Mutations in a nanobody against a Thiohalobacter signal transduction histidine kinase

The target is a signal transduction histidine kinase from Thiohalobacter, possibly a single domain of it.

Target sequence: MNRPSTNTAVTAEHPHRDVLEAALMYLMTRYTQKPCPGLARGIMHHLQMLLAHPDLADSPVDRSAYESLLNDWGLIAFEHNCPVHAAGAAGQSMH

Starting nanobody, numbered sequentially along the chain: DVQLQASGGGSVQAGGSLRLSCVASQNISRLVVLGWYRQVPGSQRERVALITRRNIDYAGSVEGRFTISRDNAKNSIYLQMNNLKPEDSAVYYCRAADYNDYWGQGTQVTVSS

Backbone model:
Amino acid sequence: MNRPSTNTAVTAEHPHRDVLEAALMYLMTRYTQKPCPGLARGIMHHLQMLLAHPDLADSPVDRSAYESLLNDWGLIAFEHNCPVHAAGAAGQSMH
Amino acid sequence: DVQLQASGGGSVQAGGSLRLSCVASQNISRLVVLGWYRQVPGSQRERVALITRRNIDYAGSVEGRFTISRDNAKNSIYLQMNNLKPEDSAVYYCRAADYNDYWGQGTQVTVSS
């Protein structure tokens, strides 16, 4: 009991790169199972956070890969031209 | 926060042309997707054209007649609309996005037969 978490040593300015990459892979997998505009925007958000991440400053190959993904997911996210509903499934927003 | 101002709408006879402009309050080179949508009363907004750094995409009903372009130095996107048809009459909205989504106020296009 005297050794509670000391996680106050971890700053929250940037999620770690590997955490962002794991979340990205999870969201992409979820999108293939159940496409929806909210997942596509979440994928864009994680890609933008990765491209702004300090750990990519010296990684031009990785930056190029994430820029290509961001371009493709930007197109995917904005194929939906209807207001986003809470349900979030692709095509469902047509109602 | 990005503000978008669309302009260039008006009335034109069928077969005519119009050029829409949309000016952003911030540097558009950092935005992921830019584009144009249109809406007629009683319908949902429909995609007309999108542009990213690598791709341009058009709705099938306008392909070959409309051309989207961007000018990063002027923080602007454009829609050149040729061979206009009455079915193209709508309010046209510019849209821009990073992970946030920004819309302009719209500009009316009216095509008379």

All structures and binding outcomes here are computed predictions, with no measurements behind them.

1. The first candidate changes the binder's CDR3, with A to T at position 97 and D to V at position 98. A97 rests on target F78, while D98 only grazes target M44 and Q48. The candidate is predicted to bind worse than the starting design, which remains the running best. No reliable pose emerges, so contacts cannot explain the loss.

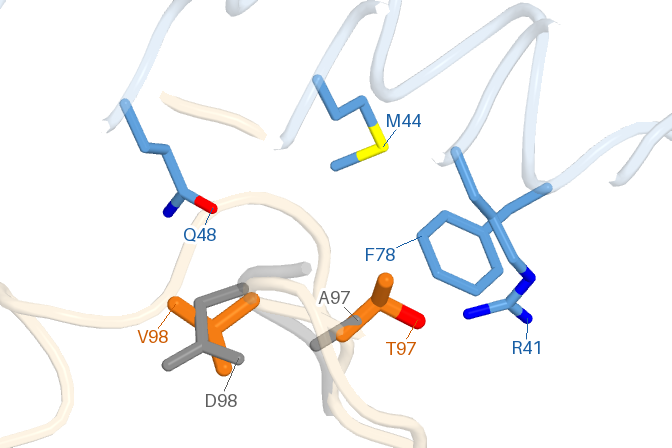
A to T at position 97 and D to V at position 98, laid onto the earlier pose, with old side chains gray, new ones orange and target R41, M44, Q48 and F78 blue. In every panel, a dashed line is a polar contact in that particular model; the text counts only contacts that most of the models share.

2. In CDR2, R to Q at position 53 accompanies R to Y at position 54. R53 hardly reaches target N71, whereas R54 lies against target S68 and N71 and hydrogen bonds to both. Predicted binding is weaker, and both mutations are dropped. The new placement is uncertain, though losing the arginine's bond to S68 may contribute.

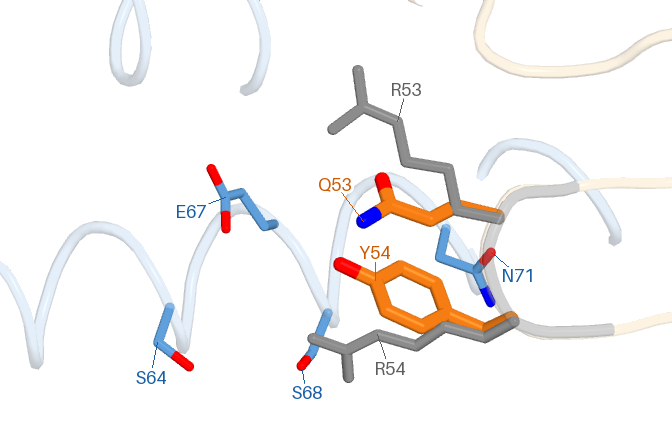
R to Q at position 53 and R to Y at position 54, laid onto the earlier pose beside target S64, E67, S68 and N71.

3. This candidate combines D to S at position 98 with Y to F at position 99. D98 makes little contact, but Y99 leans on target H45 and bonds through its backbone to target Q48. The pair is predicted to bind worse than the running best. Without a dependable pose, the cause stays open.

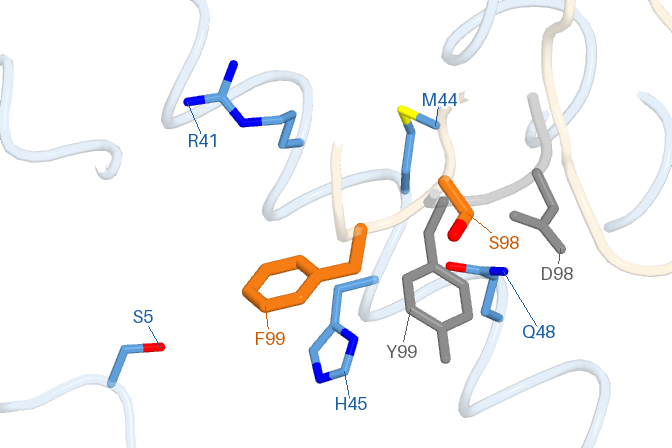
D to S at position 98 and Y to F at position 99, near target R41, M44, H45 and Q48.

4. Y to F at position 99 recurs, now with R to Y at position 53. Y99 contacts target H45 and Q48, and R53 skims target N71. This candidate is also predicted to bind more weakly and cannot be placed reliably. The missing hydroxyl at position 99 could matter, but that mutation is never tested alone.

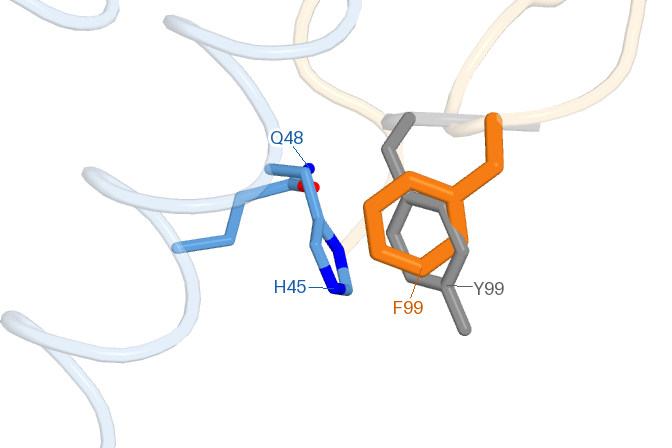
Y to F at position 99, beside target H45 and Q48.

5. The mutations are T to H at position 52 and D to Q at position 98. T52 hydrogen bonds to target N71 and touches target L75, while D98 brushes target M44 and Q48. Binding is predicted to be worse, so the starting design stays. No clear pose results, but a histidine ring may be too large for the space beside N71.

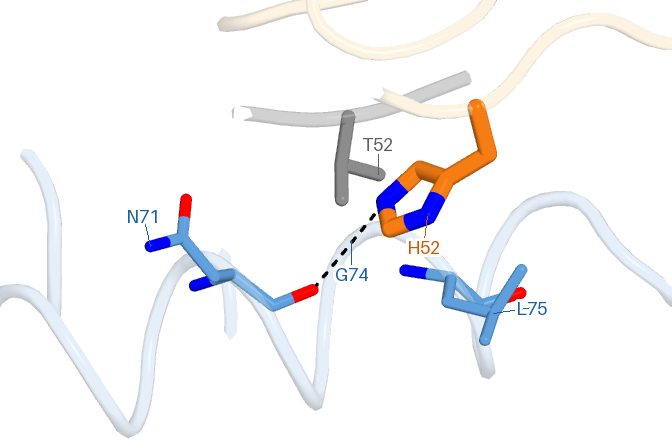
T to H at position 52, with target N71, G74 and L75.

6. CDR3 receives A to I at position 97 and Y to P at position 99. A97 reaches only target F78, and Y99 contacts target H45 and Q48. The candidate is predicted to bind far more tightly and becomes the running best. I97 spans target R41, M44, A77 and F78, while P99 sits against target R41, M44 and H45. Binder D98 takes over the backbone bond to Q48, and binder R47 meets F78. Binder R95 bonds to the backbone of target H80 and no longer lies close to the like-charged R41, although binder R54 loses its backbone bond to target N71. Fuller nonpolar packing around M44 and F78 probably helps, but neither mutation can be credited alone.

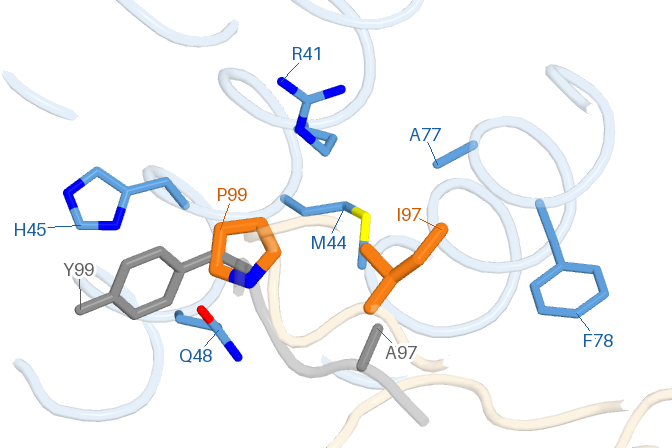
A to I at position 97 and Y to P at position 99, with target R41, M44, H45, Q48, A77 and F78.

7. Next come N to F at position 55 and I to Y at position 97. N55 hydrogen bonds to target N71 and touches target L75, and I97 covers target R41, M44, A77 and F78. Predicted binding is far worse, and neither is kept. The complex has no trustworthy pose. Phenylalanine cannot make the asparagine's side-chain bond, and tyrosine may overfill the isoleucine's site.

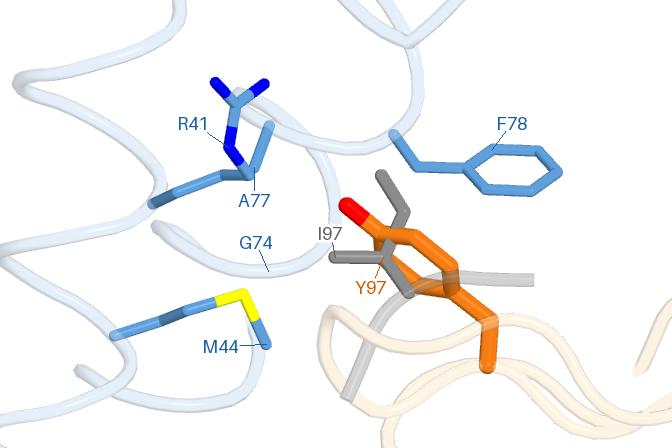
I to Y at position 97, among target R41, M44, G74, A77 and F78.

8. L to M at position 34, in CDR1, is paired with T to S at position 52. L34 scarcely reaches target F78, while T52 bonds to target N71 and rests on target L75. This candidate is predicted to bind better and becomes the running best. S52 keeps the N71 bond but gives up L75, binder R54 regains its backbone bond to N71, and M34 stays marginal. The smaller serine may let CDR2 settle against N71, though an indirect effect of methionine is possible.

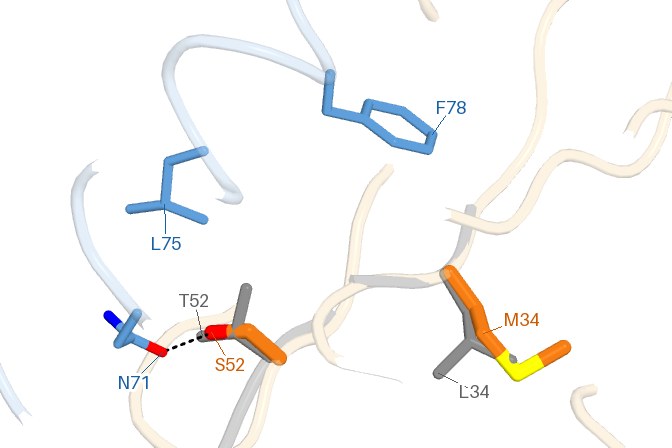
L to M at position 34 and T to S at position 52, with the old binder laid onto the new pose near target N71, L75 and F78.

9. The candidate carries L to F at position 31 and D to K at position 57. L31 has no lasting target contact, and D57 lies near target E79, another negative charge. It is predicted to bind more tightly, and both mutations join the running best. K57 forms a salt bridge with E79, while F31 still makes no steady contact. Turning repulsion into attraction is the likeliest explanation, although the mutations are not tested separately.

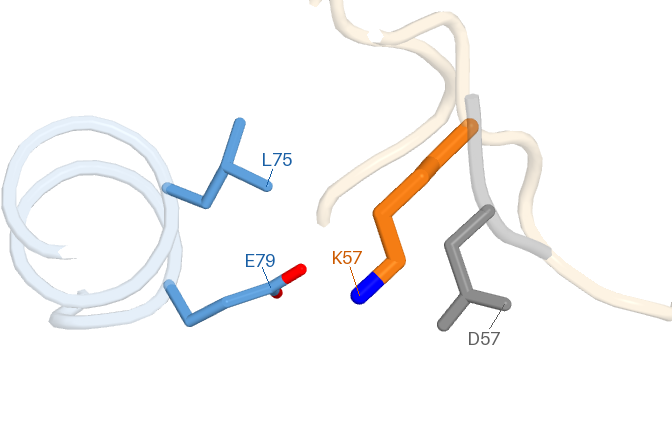
D to K at position 57, with target L75 and E79.

10. Two arginines change, R to V at position 54 and R to Y at position 95. R54 bonds to target S68 and N71, and R95 lies on target F78 and bonds to the backbone of target F78 and H80. The result is predicted to bind far more weakly and is discarded. V54 merely touches N71. Y95 stays on F78 and bonds to target N81, and binder V33 reaches target L75. These gains apparently cannot replace the arginines' hydrogen bonds.

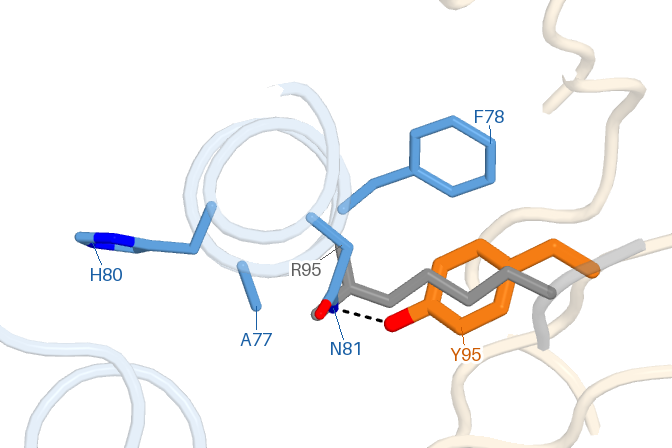
R to Y at position 95, beside target A77, F78, H80 and N81.

11. I to A at position 97 and P to Y at position 99 restore the original CDR3. In the running best, I97 touches target M44, A77 and F78, and P99 touches target R41, M44 and H45. The reversion is predicted to bind far worse. The pose shifts, A97 retains only F78, and Y99 returns to H45 and target Q48. Binder R47 leaves F78, and binder R95 loses its bond to target H80 and again approaches R41. A salt bridge from binder D101 to R41 seems insufficient compensation, supporting the value of the isoleucine and proline together.

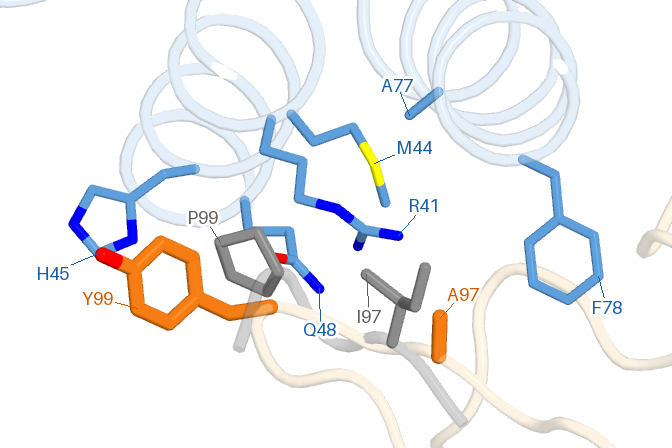
I to A at position 97 and P to Y at position 99, with target R41, M44, H45, Q48, A77 and F78.

12. Here S to E at position 52 joins I to G at position 97. S52 bonds to target N71, and I97 lies across target M44, A77 and F78. Much weaker binding is predicted, with no reliable pose. Glycine removes the packing side chain, and glutamate may be too long or too charged for the serine's place.

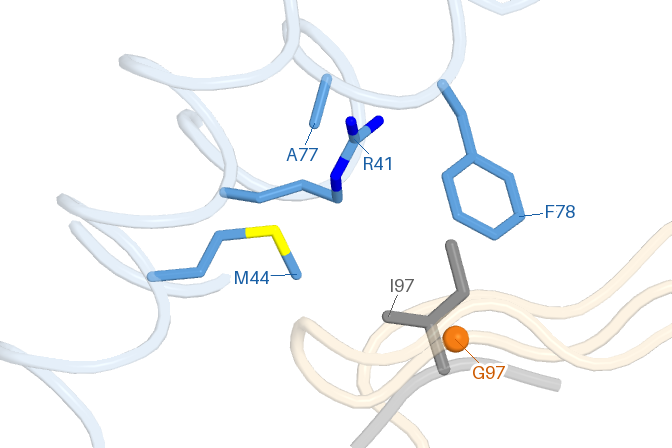
I to G at position 97, near target R41, M44, A77 and F78.

13. The mutations are N to L at position 55 and I to E at position 97. N55 contacts target N71 and L75, and I97 contacts target M44, A77 and F78. This candidate is predicted to bind far worse than the running best. In a shifted pose, L55 keeps L75 but loses the N71 bond. E97 retains the isoleucine's neighbours, adds target G74 and bonds to the F78 backbone, while binder Y37, R45 and R47 lose contacts with target N81 or F78. Burying a charge on a nonpolar patch is a plausible further cost.

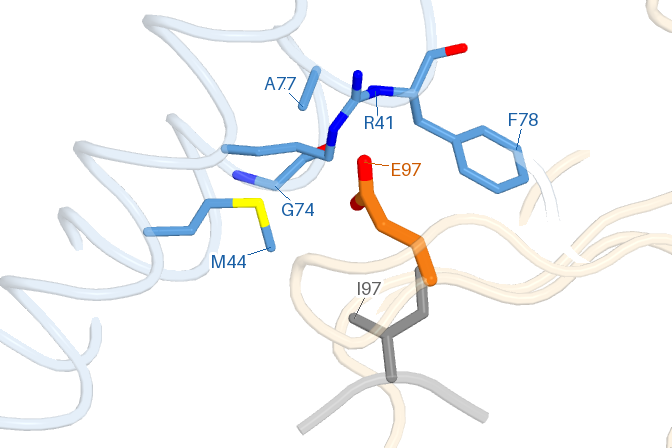
I to E at position 97, among target R41, M44, G74, A77 and F78.

14. CDR3 takes I to Y at position 97 and P to Y at position 99. The old residues together cover target R41, M44, H45, A77 and F78. Binding is predicted to be far weaker, and the running best stands. The pose is unresolved, so crowding by two aromatic rings is only a possible cause.

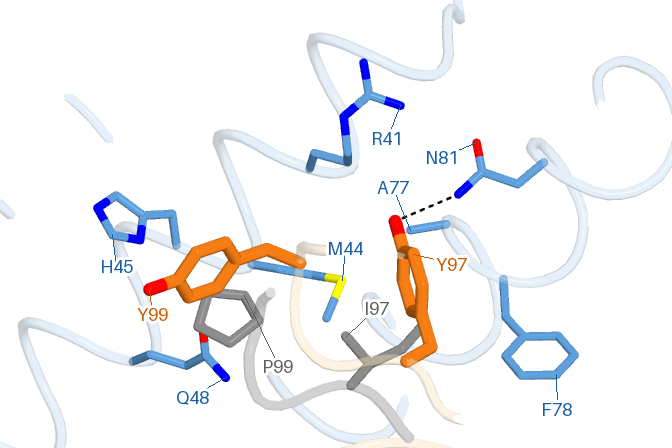
I to Y at position 97 and P to Y at position 99, with target R41, M44, H45, Q48, A77, F78 and N81.

15. V to A at position 33 comes with L to K at position 50. V33 sits against target G74 and F78, and L50 against target L75 and F78. The pair is predicted to bind much worse and is set aside. A33 loses G74, and binder R54 loses its backbone bond to target N71. K50 keeps the leucine's contacts, bonds to the L75 backbone and forms a salt bridge with target E79. Those additions may be outweighed by thinner packing at position 33 and the cost of stripping water from a lysine.

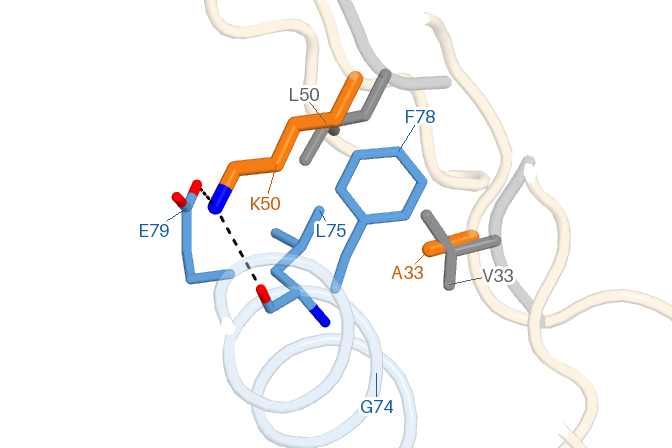
V to A at position 33 and L to K at position 50, with target G74, L75, F78 and E79.

16. This candidate has S to D at position 52 and D to T at position 98. S52 bonds to target N71, and the D98 backbone to target Q48. It is predicted to bind far more weakly than the running best. Both new residues keep those bonds, but binder R54 and N55 lose theirs to N71, and N55 leaves target L75. The losses cluster in CDR2, suggesting that aspartate disturbs its neighbours.

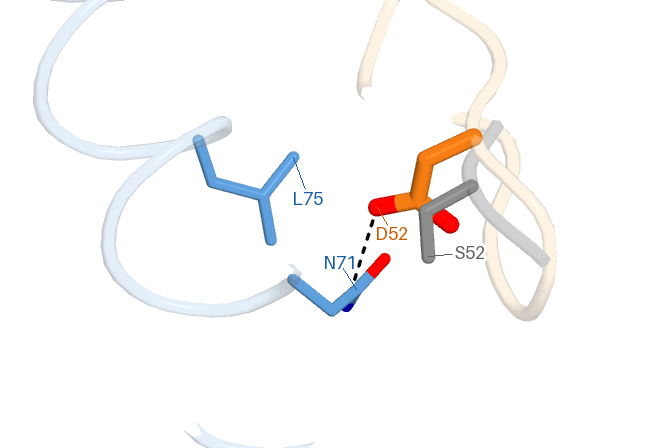
S to D at position 52, beside target N71 and L75.

17. R to I at position 54 is combined with I to S at position 97. R54 bonds to target S68 and N71, and I97 meets target M44, A77 and F78. Far worse binding is predicted, and neither is retained. I54 touches only N71 and S97 only F78, while binder R47, L50 and R95 also lose contacts. Lost hydrogen bonds and reduced packing probably both contribute.

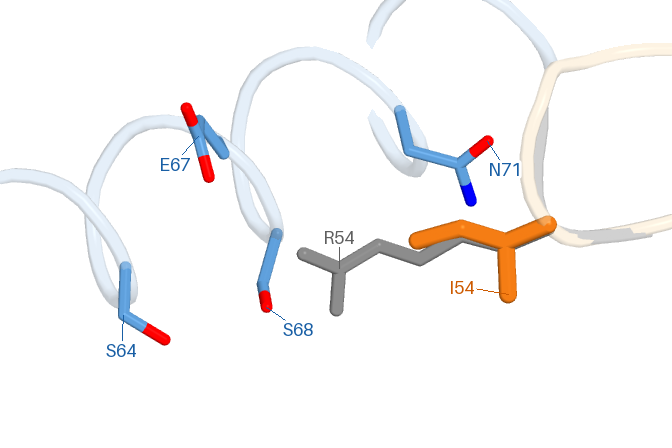
R to I at position 54, with target S64, E67, S68 and N71.

The overall best is candidate 9, which is predicted to bind far better than the start and has a confidently modelled interface. It carries the new binder residues F31, M34, S52, K57, I97 and P99.

Final sequence: DVQLQASGGGSVQAGGSLRLSCVASQNISRFVVMGWYRQVPGSQRERVALISRRNIKYAGSVEGRFTISRDNAKNSIYLQMNNLKPEDSAVYYCRAIDPNDYWGQGTQVTVSS

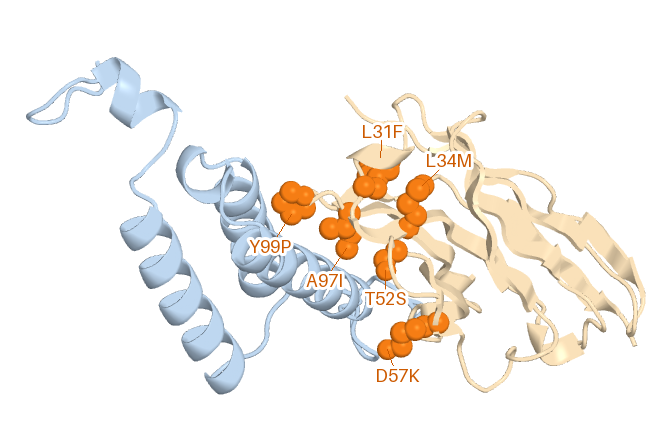
The whole final complex, with the target pale blue, the binder pale orange and side chains that differ from the start as orange spheres.

The predictions favor a binder that covers the nonpolar surface around target M44, A77 and F78 with medium-sized aliphatic side chains. Binder I97 and P99 do this as a pair, supported by V32, V33 and L50. Binder Y37 and R95 add hydrogen bonds to the target backbone where the helix bearing F78 ends. Around target S68 and N71, the favored arrangement is a small neutral hydroxyl at binder position 52, arginine at 54 and asparagine at 55. Opposite target E79, a positive charge at binder position 57 is preferred.

The predictions disfavor small, polar, charged or aromatic residues at binder position 97, tyrosine in place of P99, bulky or acidic residues at 52, and hydrophobic or aromatic replacements for R54, N55 or R95. They also disfavor lysine at 50 with alanine at 33, despite the added salt bridge. Because all mutations come in pairs, each single-position preference remains an inference.